Q: The target is a Cyanovirin-N domain-containing protein from Alphaproteobacteria, possibly just one domain of it: MKLIPAFLGVILLATSAQADGYGFRTPSGNIYCNGSLDGGDISCTIAERSSGPVLPRPGWCNGYWGHTFTLNRYGPVQMECSQAAPRKSSYTDVAPYGETGHFAEITCQSERSGLTCRNAEGHGFMLSRRVQQLF

The starting design is a 92-residue minibinder: MPYEINAHILYAEKIGKDGSLLADVMVLFKEEGESIPTVFLKKIEAKSLDDLIKKVVKEVKKEYPQYKDLKESDLKKKFEKDPEKALKEEAG

In silico complex, binder last:
Amino acid sequence: MKLIPAFLGVILLATSAQADGYGFRTPSGNIYCNGSLDGGDISCTIAERSSGPVLPRPGWCNGYWGHTFTLNRYGPVQMECSQAAPRKSSYTDVAPYGETGHFAEITCQSERSGLTCRNAEGHGFMLSRRVQQLF
Amino acid sequence: MPYEINAHILYAEKIGKDGSLLADVMVLFKEEGESIPTVFLKKIEAKSLDDLIKKVVKEVKKEYPQYKDLKESDLKKKFEKDPEKALKEEAG
């Protein structure tokens, strides 16, 4: 009657399958983010927007475009093609307006105006209902 | 060299009773041949929209001397499209 360390690690991974990363949302839930626990990456999704996509849809994208943005600690923002419709998040972790989060060299600032994330090179994005902008 | 300007009041709220605003403002300068614009993004307290525009011009020129020729009229045309939306829309 004892847990095997590898299966105990699997049990911990089963309880922490989502805990190998982080997830949070803005207060309204219209923007949510997640990434690896080491903090060197972040992927953010905006559910509802009143503007078109910040960059035109590429020919290879058959899904939703202009909603999901990925940023690593270095390099430019990558826009993602999502097969799932973007939806507001009910994540329990909320980034209050005025708060800045640090994910290794990536910083994200939550404001009533939107969510702004930047990496070590100054690349990043600002997401809001009316405006999405890359840096 | 020529550049294209876009500007947004991303969010604004009235402060006090004198019509003053606290506004998050974004101004974008896209130069010919550039894929990523230069971004001015700042929270500014102003007494009116006109005061906000004056302060934005001053702050942009301080932060980005290459845009020393920026005029208030360049921004006024950009902001007038969405003032009501900026006051009512919660972005995040």

How does it sit?

A: The binder's strands cover target S113, M126, V131, Q133 and F135, and its K43 pairs with target E111. Its tail, E89 to G92, lies among target loops bearing T26, S28, Y97, R112 and R130. Every structure and binding effect here is computed, not measured.

Q: Round 1 is L41F+A91P. Strand residue L41 grazes target T116, while A91 contacts target R112, S113 and S128. Does the pair weaken predicted binding?

A: No, it strengthens it, and this becomes the working design. F41 reaches target M126, P91 rests on Y97, and binder E90 switches its salt bridge from R112 to R129. A larger side chain or a stiffer tail could be responsible.

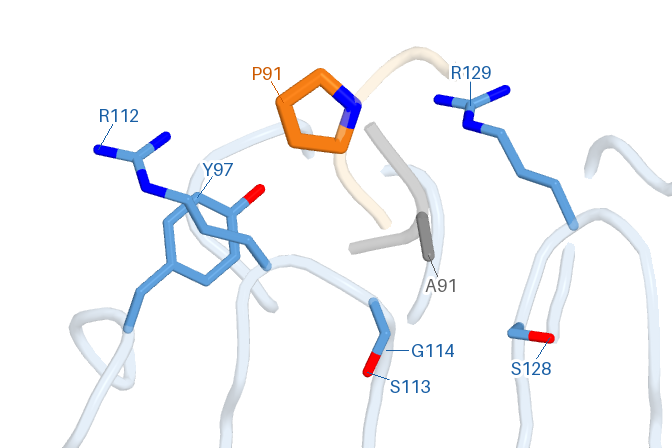
A91P near target Y97, R112 and R129, with the old side chain gray, the new one orange and target residues blue. These views use one predicted model apiece and draw its polar contacts as dashes; the text follows the consensus of the predictions, so the two can differ.

Q: L28, on the second strand, lies against target Q133. Say whether L28S raises predicted binding.

A: It doesn't; binding is flat, so L28 stays. Serine hardly reaches Q133, suggesting that this contact contributes little.

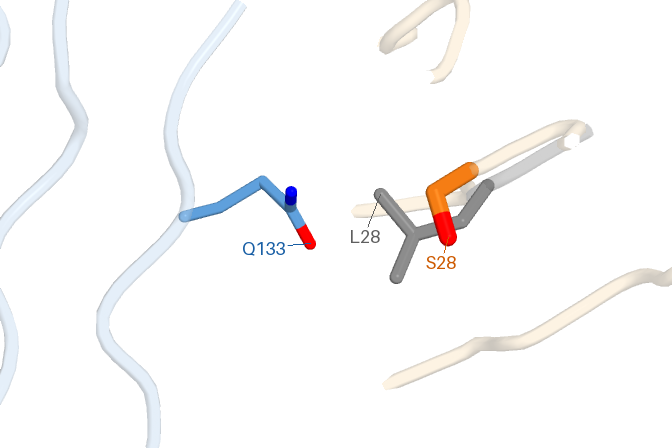
L28S beside target Q133.

Q: I9, on the first strand, hydrogen-bonds through its backbone to target R130. Tell me what I9N does to predicted affinity.

A: Leaves it about unchanged, so I9 stays. Asparagine keeps the bond, which needs no particular side chain.

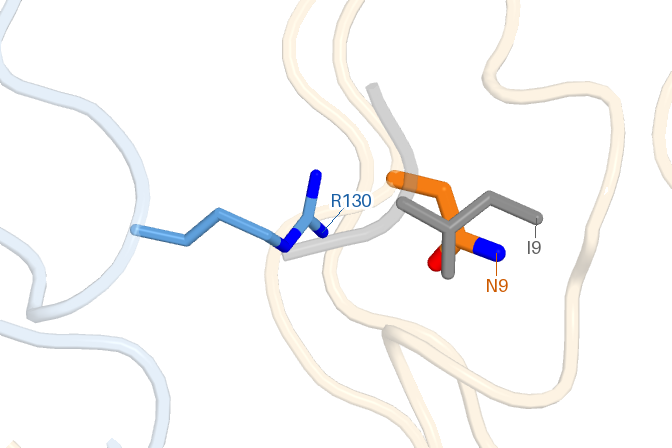
I9N beside target R130.

Q: V39, on the third strand, touches target Q133 and F135. Is the predicted effect of V39P positive, negative or null?

A: Positive, and it joins the working design. P39 retains only F135, but binder F41 now also meets target T116 and R118. Proline may shape the strand so that the aromatic ring seats better.

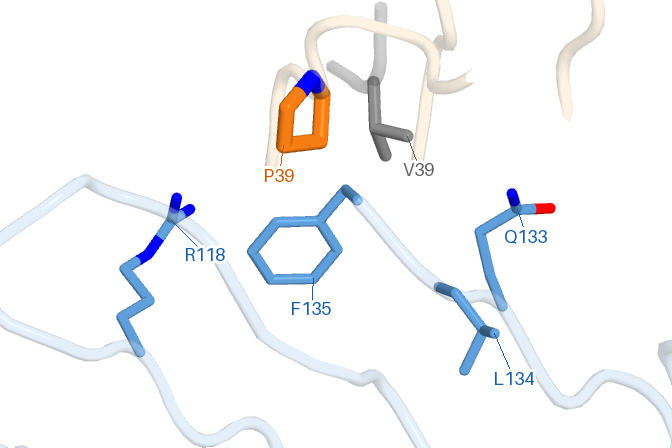
V39P with target R118, Q133 and F135.

Q: Next is D24K+P91I. Strand residue D24 hydrogen-bonds to target S113 near acidic E111, and P91 rests on target Y97. Does this hurt predicted binding?

A: Yes, severely, and it is dropped. No reliable pose emerges, so the contacts cannot say why. Lysine might seem a natural partner for E111, but its effect cannot be separated from the loss of proline.

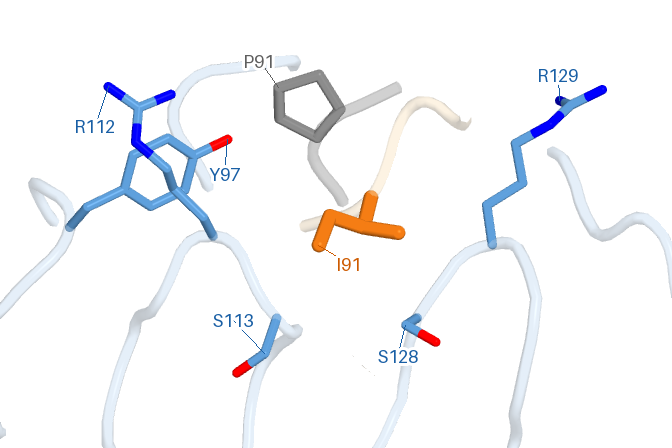
P91I with target Y97, R112 and R129.

Q: Loop residue P37 brushes target Q133 to F135, K43 pairs with target E111, and P91 sits on target Y97. Is P37V+K43R+P91G predicted to improve on the working design?

A: No, it is a large step backward and is discarded. V37 grazes F135 and R43 keeps the salt bridge. G91 makes backbone bonds to target R112 and R129 but gives up Y97. Removing two prolines may loosen the binder too much.

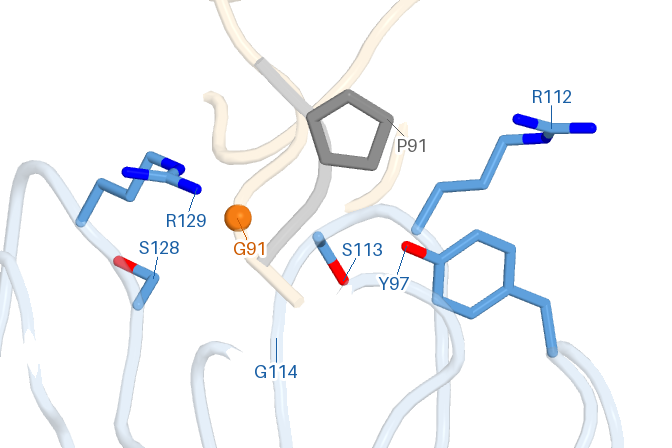
P91G with target Y97, R112 and R129.

Q: F41 covers target T116, R118, M126 and F135, while K43 and E89 pair with target E111 and R130. Does F41L+K43R+E89R weaken predicted binding?

A: Yes, greatly, so none is kept. L41 touches only F135, R43 loses its salt bridge and sits near target R112, and R89 faces R130. Lost packing and repulsion between positive charges probably both contribute.

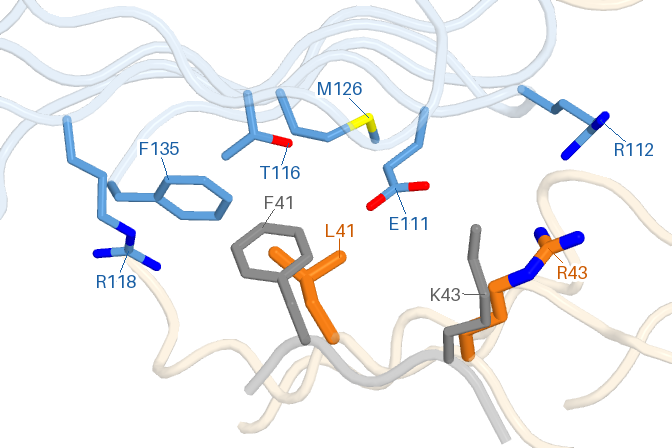
F41L and K43R with target E111, R112, M126 and F135.

Q: Strand residue E13 grazes target R112, D24 bonds to target S113, and E90 pairs with target R129. Say whether E13G+D24N+E90F raises predicted binding.

A: It doesn't; it lowers it sharply and is rejected. The pose is too uncertain to read contacts from. Removing three acids from a binder facing several arginines is a plausible cause.

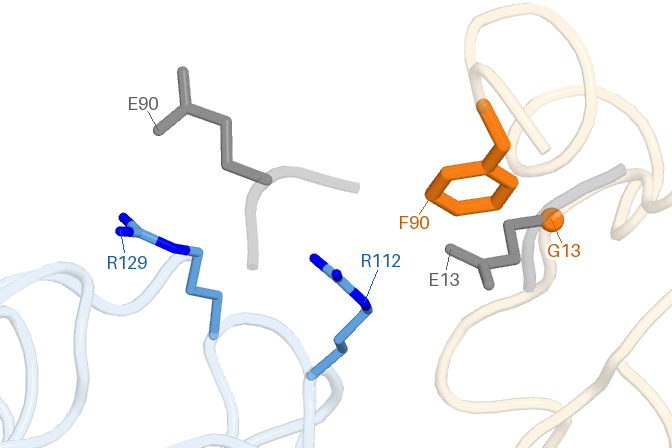
E90F and E13G near target R112 and R129, overlaid on the earlier design's pose.

Q: The terminal G92 makes backbone bonds to target T26, S28 and R112. Tell me what G92E does to predicted affinity.

A: Leaves it essentially unchanged, so glycine stays. Glutamate's side chain hydrogen-bonds to target T26, S28 and Y97. Burying a charge may cost about as much as those bonds repay.

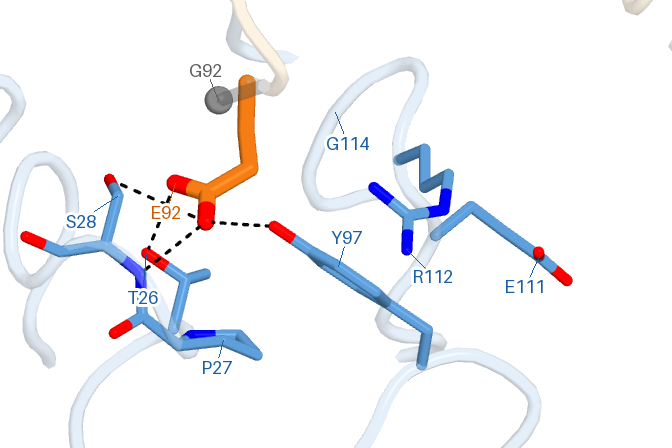
G92E among target T26, S28, Y97 and R112.

Q: Loop residue I36 leans on target F135. Is the predicted effect of I36V positive, negative or null?

A: Positive, and V36 is carried forward. It touches both L134 and F135, so the shorter side chain may fit the target's hydrophobic end more snugly.

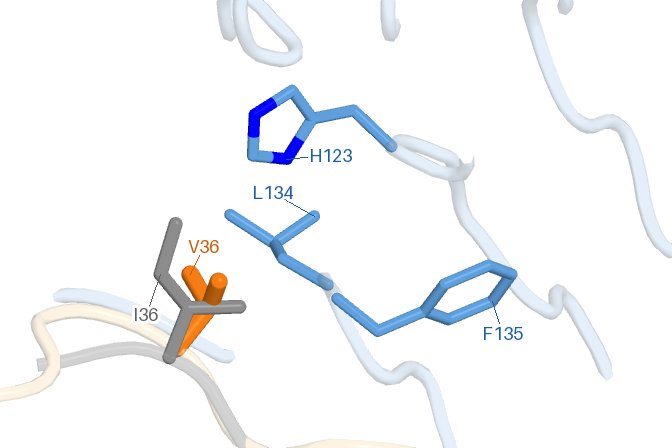
I36V beside target L134 and F135.

Q: On the first strand, L10 contacts target S113, M126 and V131, and Y11 lies on target R112 and S113. L28 meets target Q133. Does L10T+Y11D+L28S hurt predicted binding?

A: Yes, badly, and it is set aside, even though D11 gains a salt bridge to R112 and S28 a hydrogen bond to Q133. Binder T10 and D24 both lose S113. L28S alone was neutral earlier, so shrinking L10 and Y11 is the likelier cause.

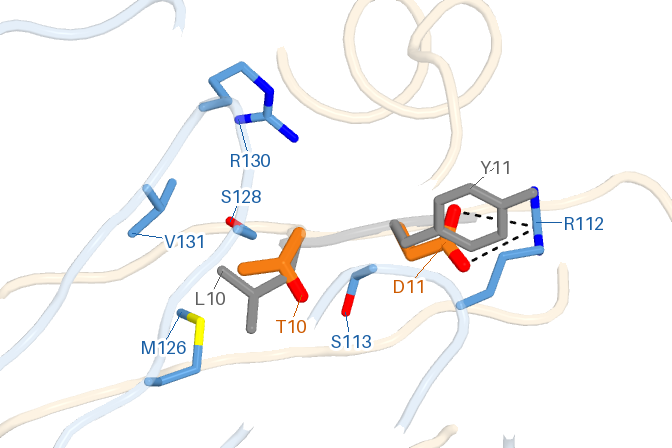
L10T and Y11D with target R112, S113, M126 and V131.

Q: D24 still hydrogen-bonds to target S113, close to E111. Is D24P predicted to improve on the working design?

A: No, it is far worse, so D24 stays. Proline touches S113 without the hydrogen bond, and binder F41 loses target T116 and R118. The missing bond, a distorted strand or both could explain it.

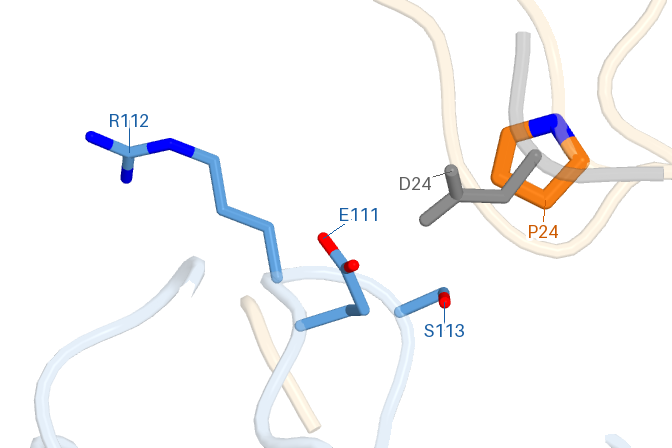
D24P with target E111, R112 and S113.

Q: Strand residue H8 touches target V131, helix residue K81 has no lasting contact, and G92 bonds to the target loops through its backbone. Does H8N+K81E+G92D weaken predicted binding?

A: Yes, it does, and it is dropped. N8 keeps V131, E81 stays clear of the target, and D92 bonds to target T26, S28 and Y97. However, binder E89 loses its salt bridge to R130 and binder M26 leaves target M126, which may outweigh those gains.

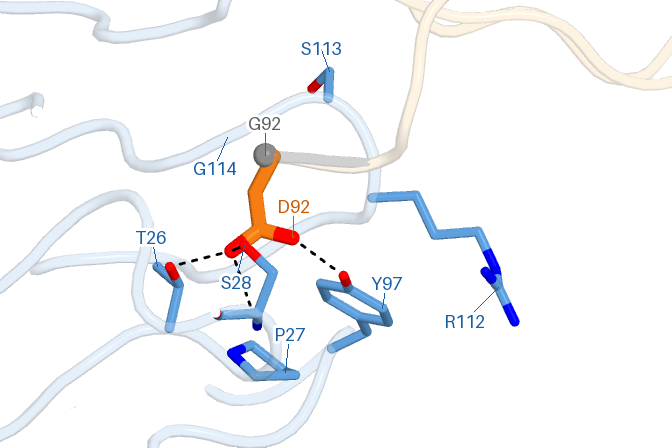
G92D among target T26, S28, Y97 and R112.

Q: I9 bonds to target R130, helix residue A86 just reaches it, and F41 spans target T116, R118, M126 and F135. Say whether I9P+F41L+A86I raises predicted binding.

A: It doesn't; it lowers it, so none is kept. P9 keeps the backbone bond and I86 leans on R130, but L41 again holds only F135. That loss is a plausible cause, though it is not isolated.

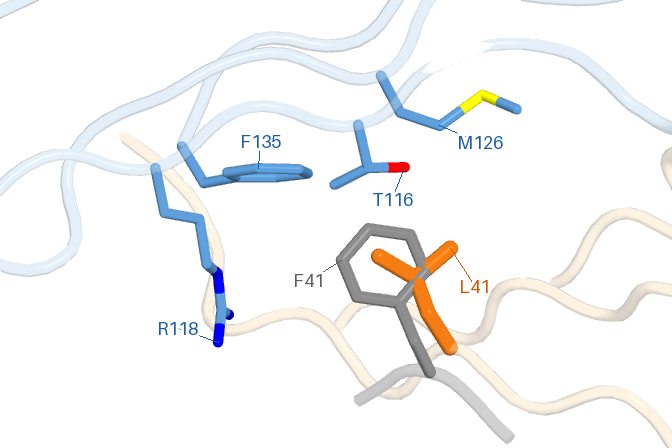
F41L with target T116, R118, M126 and F135.

Q: In the second helix, P83 has no lasting contact and K85 lies against target R130. G92 bonds to target T26, S28 and R112. Tell me what P83L+K85V+G92E does to predicted affinity.

A: Raises it, giving a new working design. L83 stays off the target, V85 touches R130, and E92 bonds to T26, S28 and Y97. G92E alone was neutral earlier, so the helix substitutions probably matter, perhaps by steadying the helix or removing a positive charge beside R130.

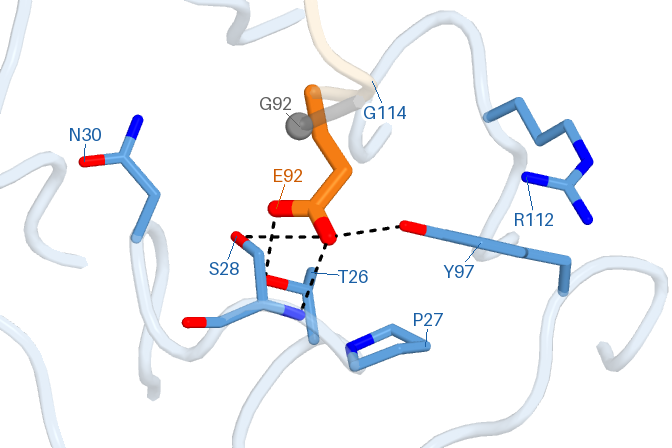
G92E with target T26, S28, N30 and Y97.

Q: Y11 lies across target R112 and S113. Is the predicted effect of Y11W positive, negative or null?

A: Null, so tyrosine stays. Tryptophan covers the same residues, suggesting that either aromatic ring serves.

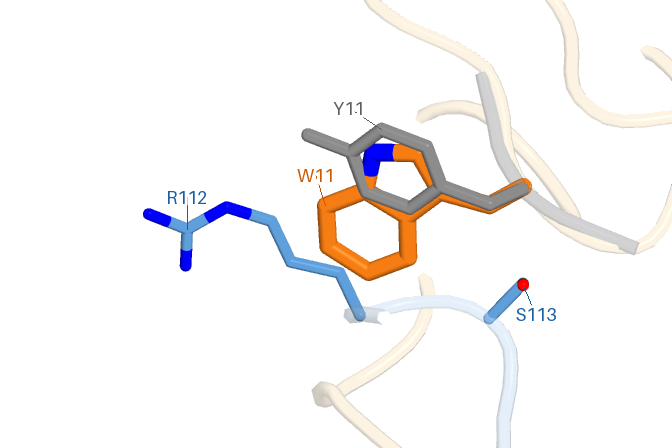
Y11W beside target R112 and S113.

Q: E89 pairs with target R130, and E92 bonds to target T26, S28 and Y97. Does E89K+E92F hurt predicted binding?

A: Yes, it hurts, and both glutamates stay. K89 has no stable contact, and F92 merely rests on target R112. Losing both the salt bridge and the hydrogen-bond network is the likely reason.

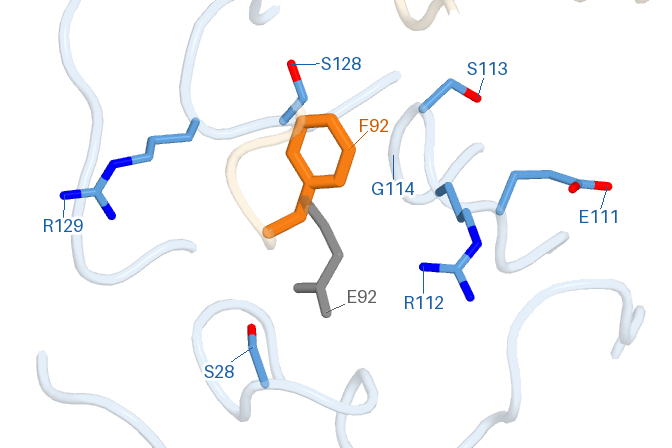
E92F with target S28, R112 and R129.

Q: Which design is best overall?

A: The one from round 15, carrying I36V+V39P+L41F+P83L+K85V+A91P+G92E. It is predicted to bind far better than the start, with a confidently modelled interface.

Its sequence is: MPYEINAHILYAEKIGKDGSLLADVMVLFKEEGESVPTPFFKKIEAKSLDDLIKKVVKEVKKEYPQYKDLKESDLKKKFEKDLEVALKEEPE

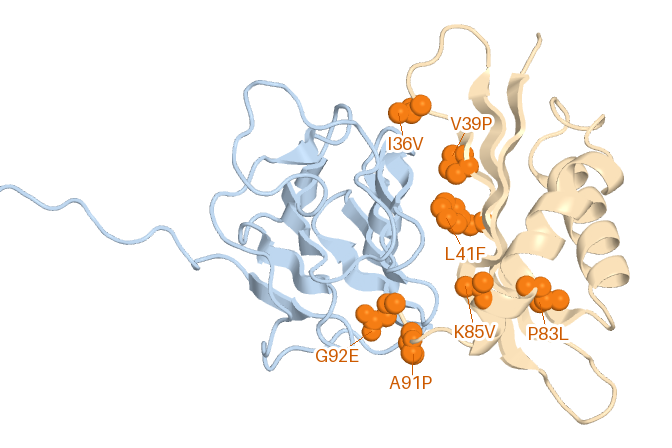
The final complex, with the target pale blue, the binder pale orange and side chains that differ from the start as orange spheres.

Q: What does this target want from a binder?

A: The predictions favor hydrophobic cover on the target's strands and the loop beside them: binder L10 over M126 and V131, F41 across T116, R118, M126 and F135, and compact V36 and P39 against F135. They also favor an aromatic at binder position 11 over target R112, with D24 bonding to target S113 and K43 pairing with target E111.

Around target R129 and R130 they favor acids, namely binder D82, E89 and E90, with P91 resting on target Y97. Binder E92 suits the polar pocket at target T26 and S28, though it brings no predicted gain alone. Binder positions 9 and 28 tolerate the polar replacements tried singly.

The predictions disfavor proline at binder position 24. On the less certain evidence of combined substitutions, they also disfavor other replacements of D24, a positive charge at 89, smaller side chains at 10, 11 and 41, and losing P91. Extra polar contacts alone do not ensure better predicted binding.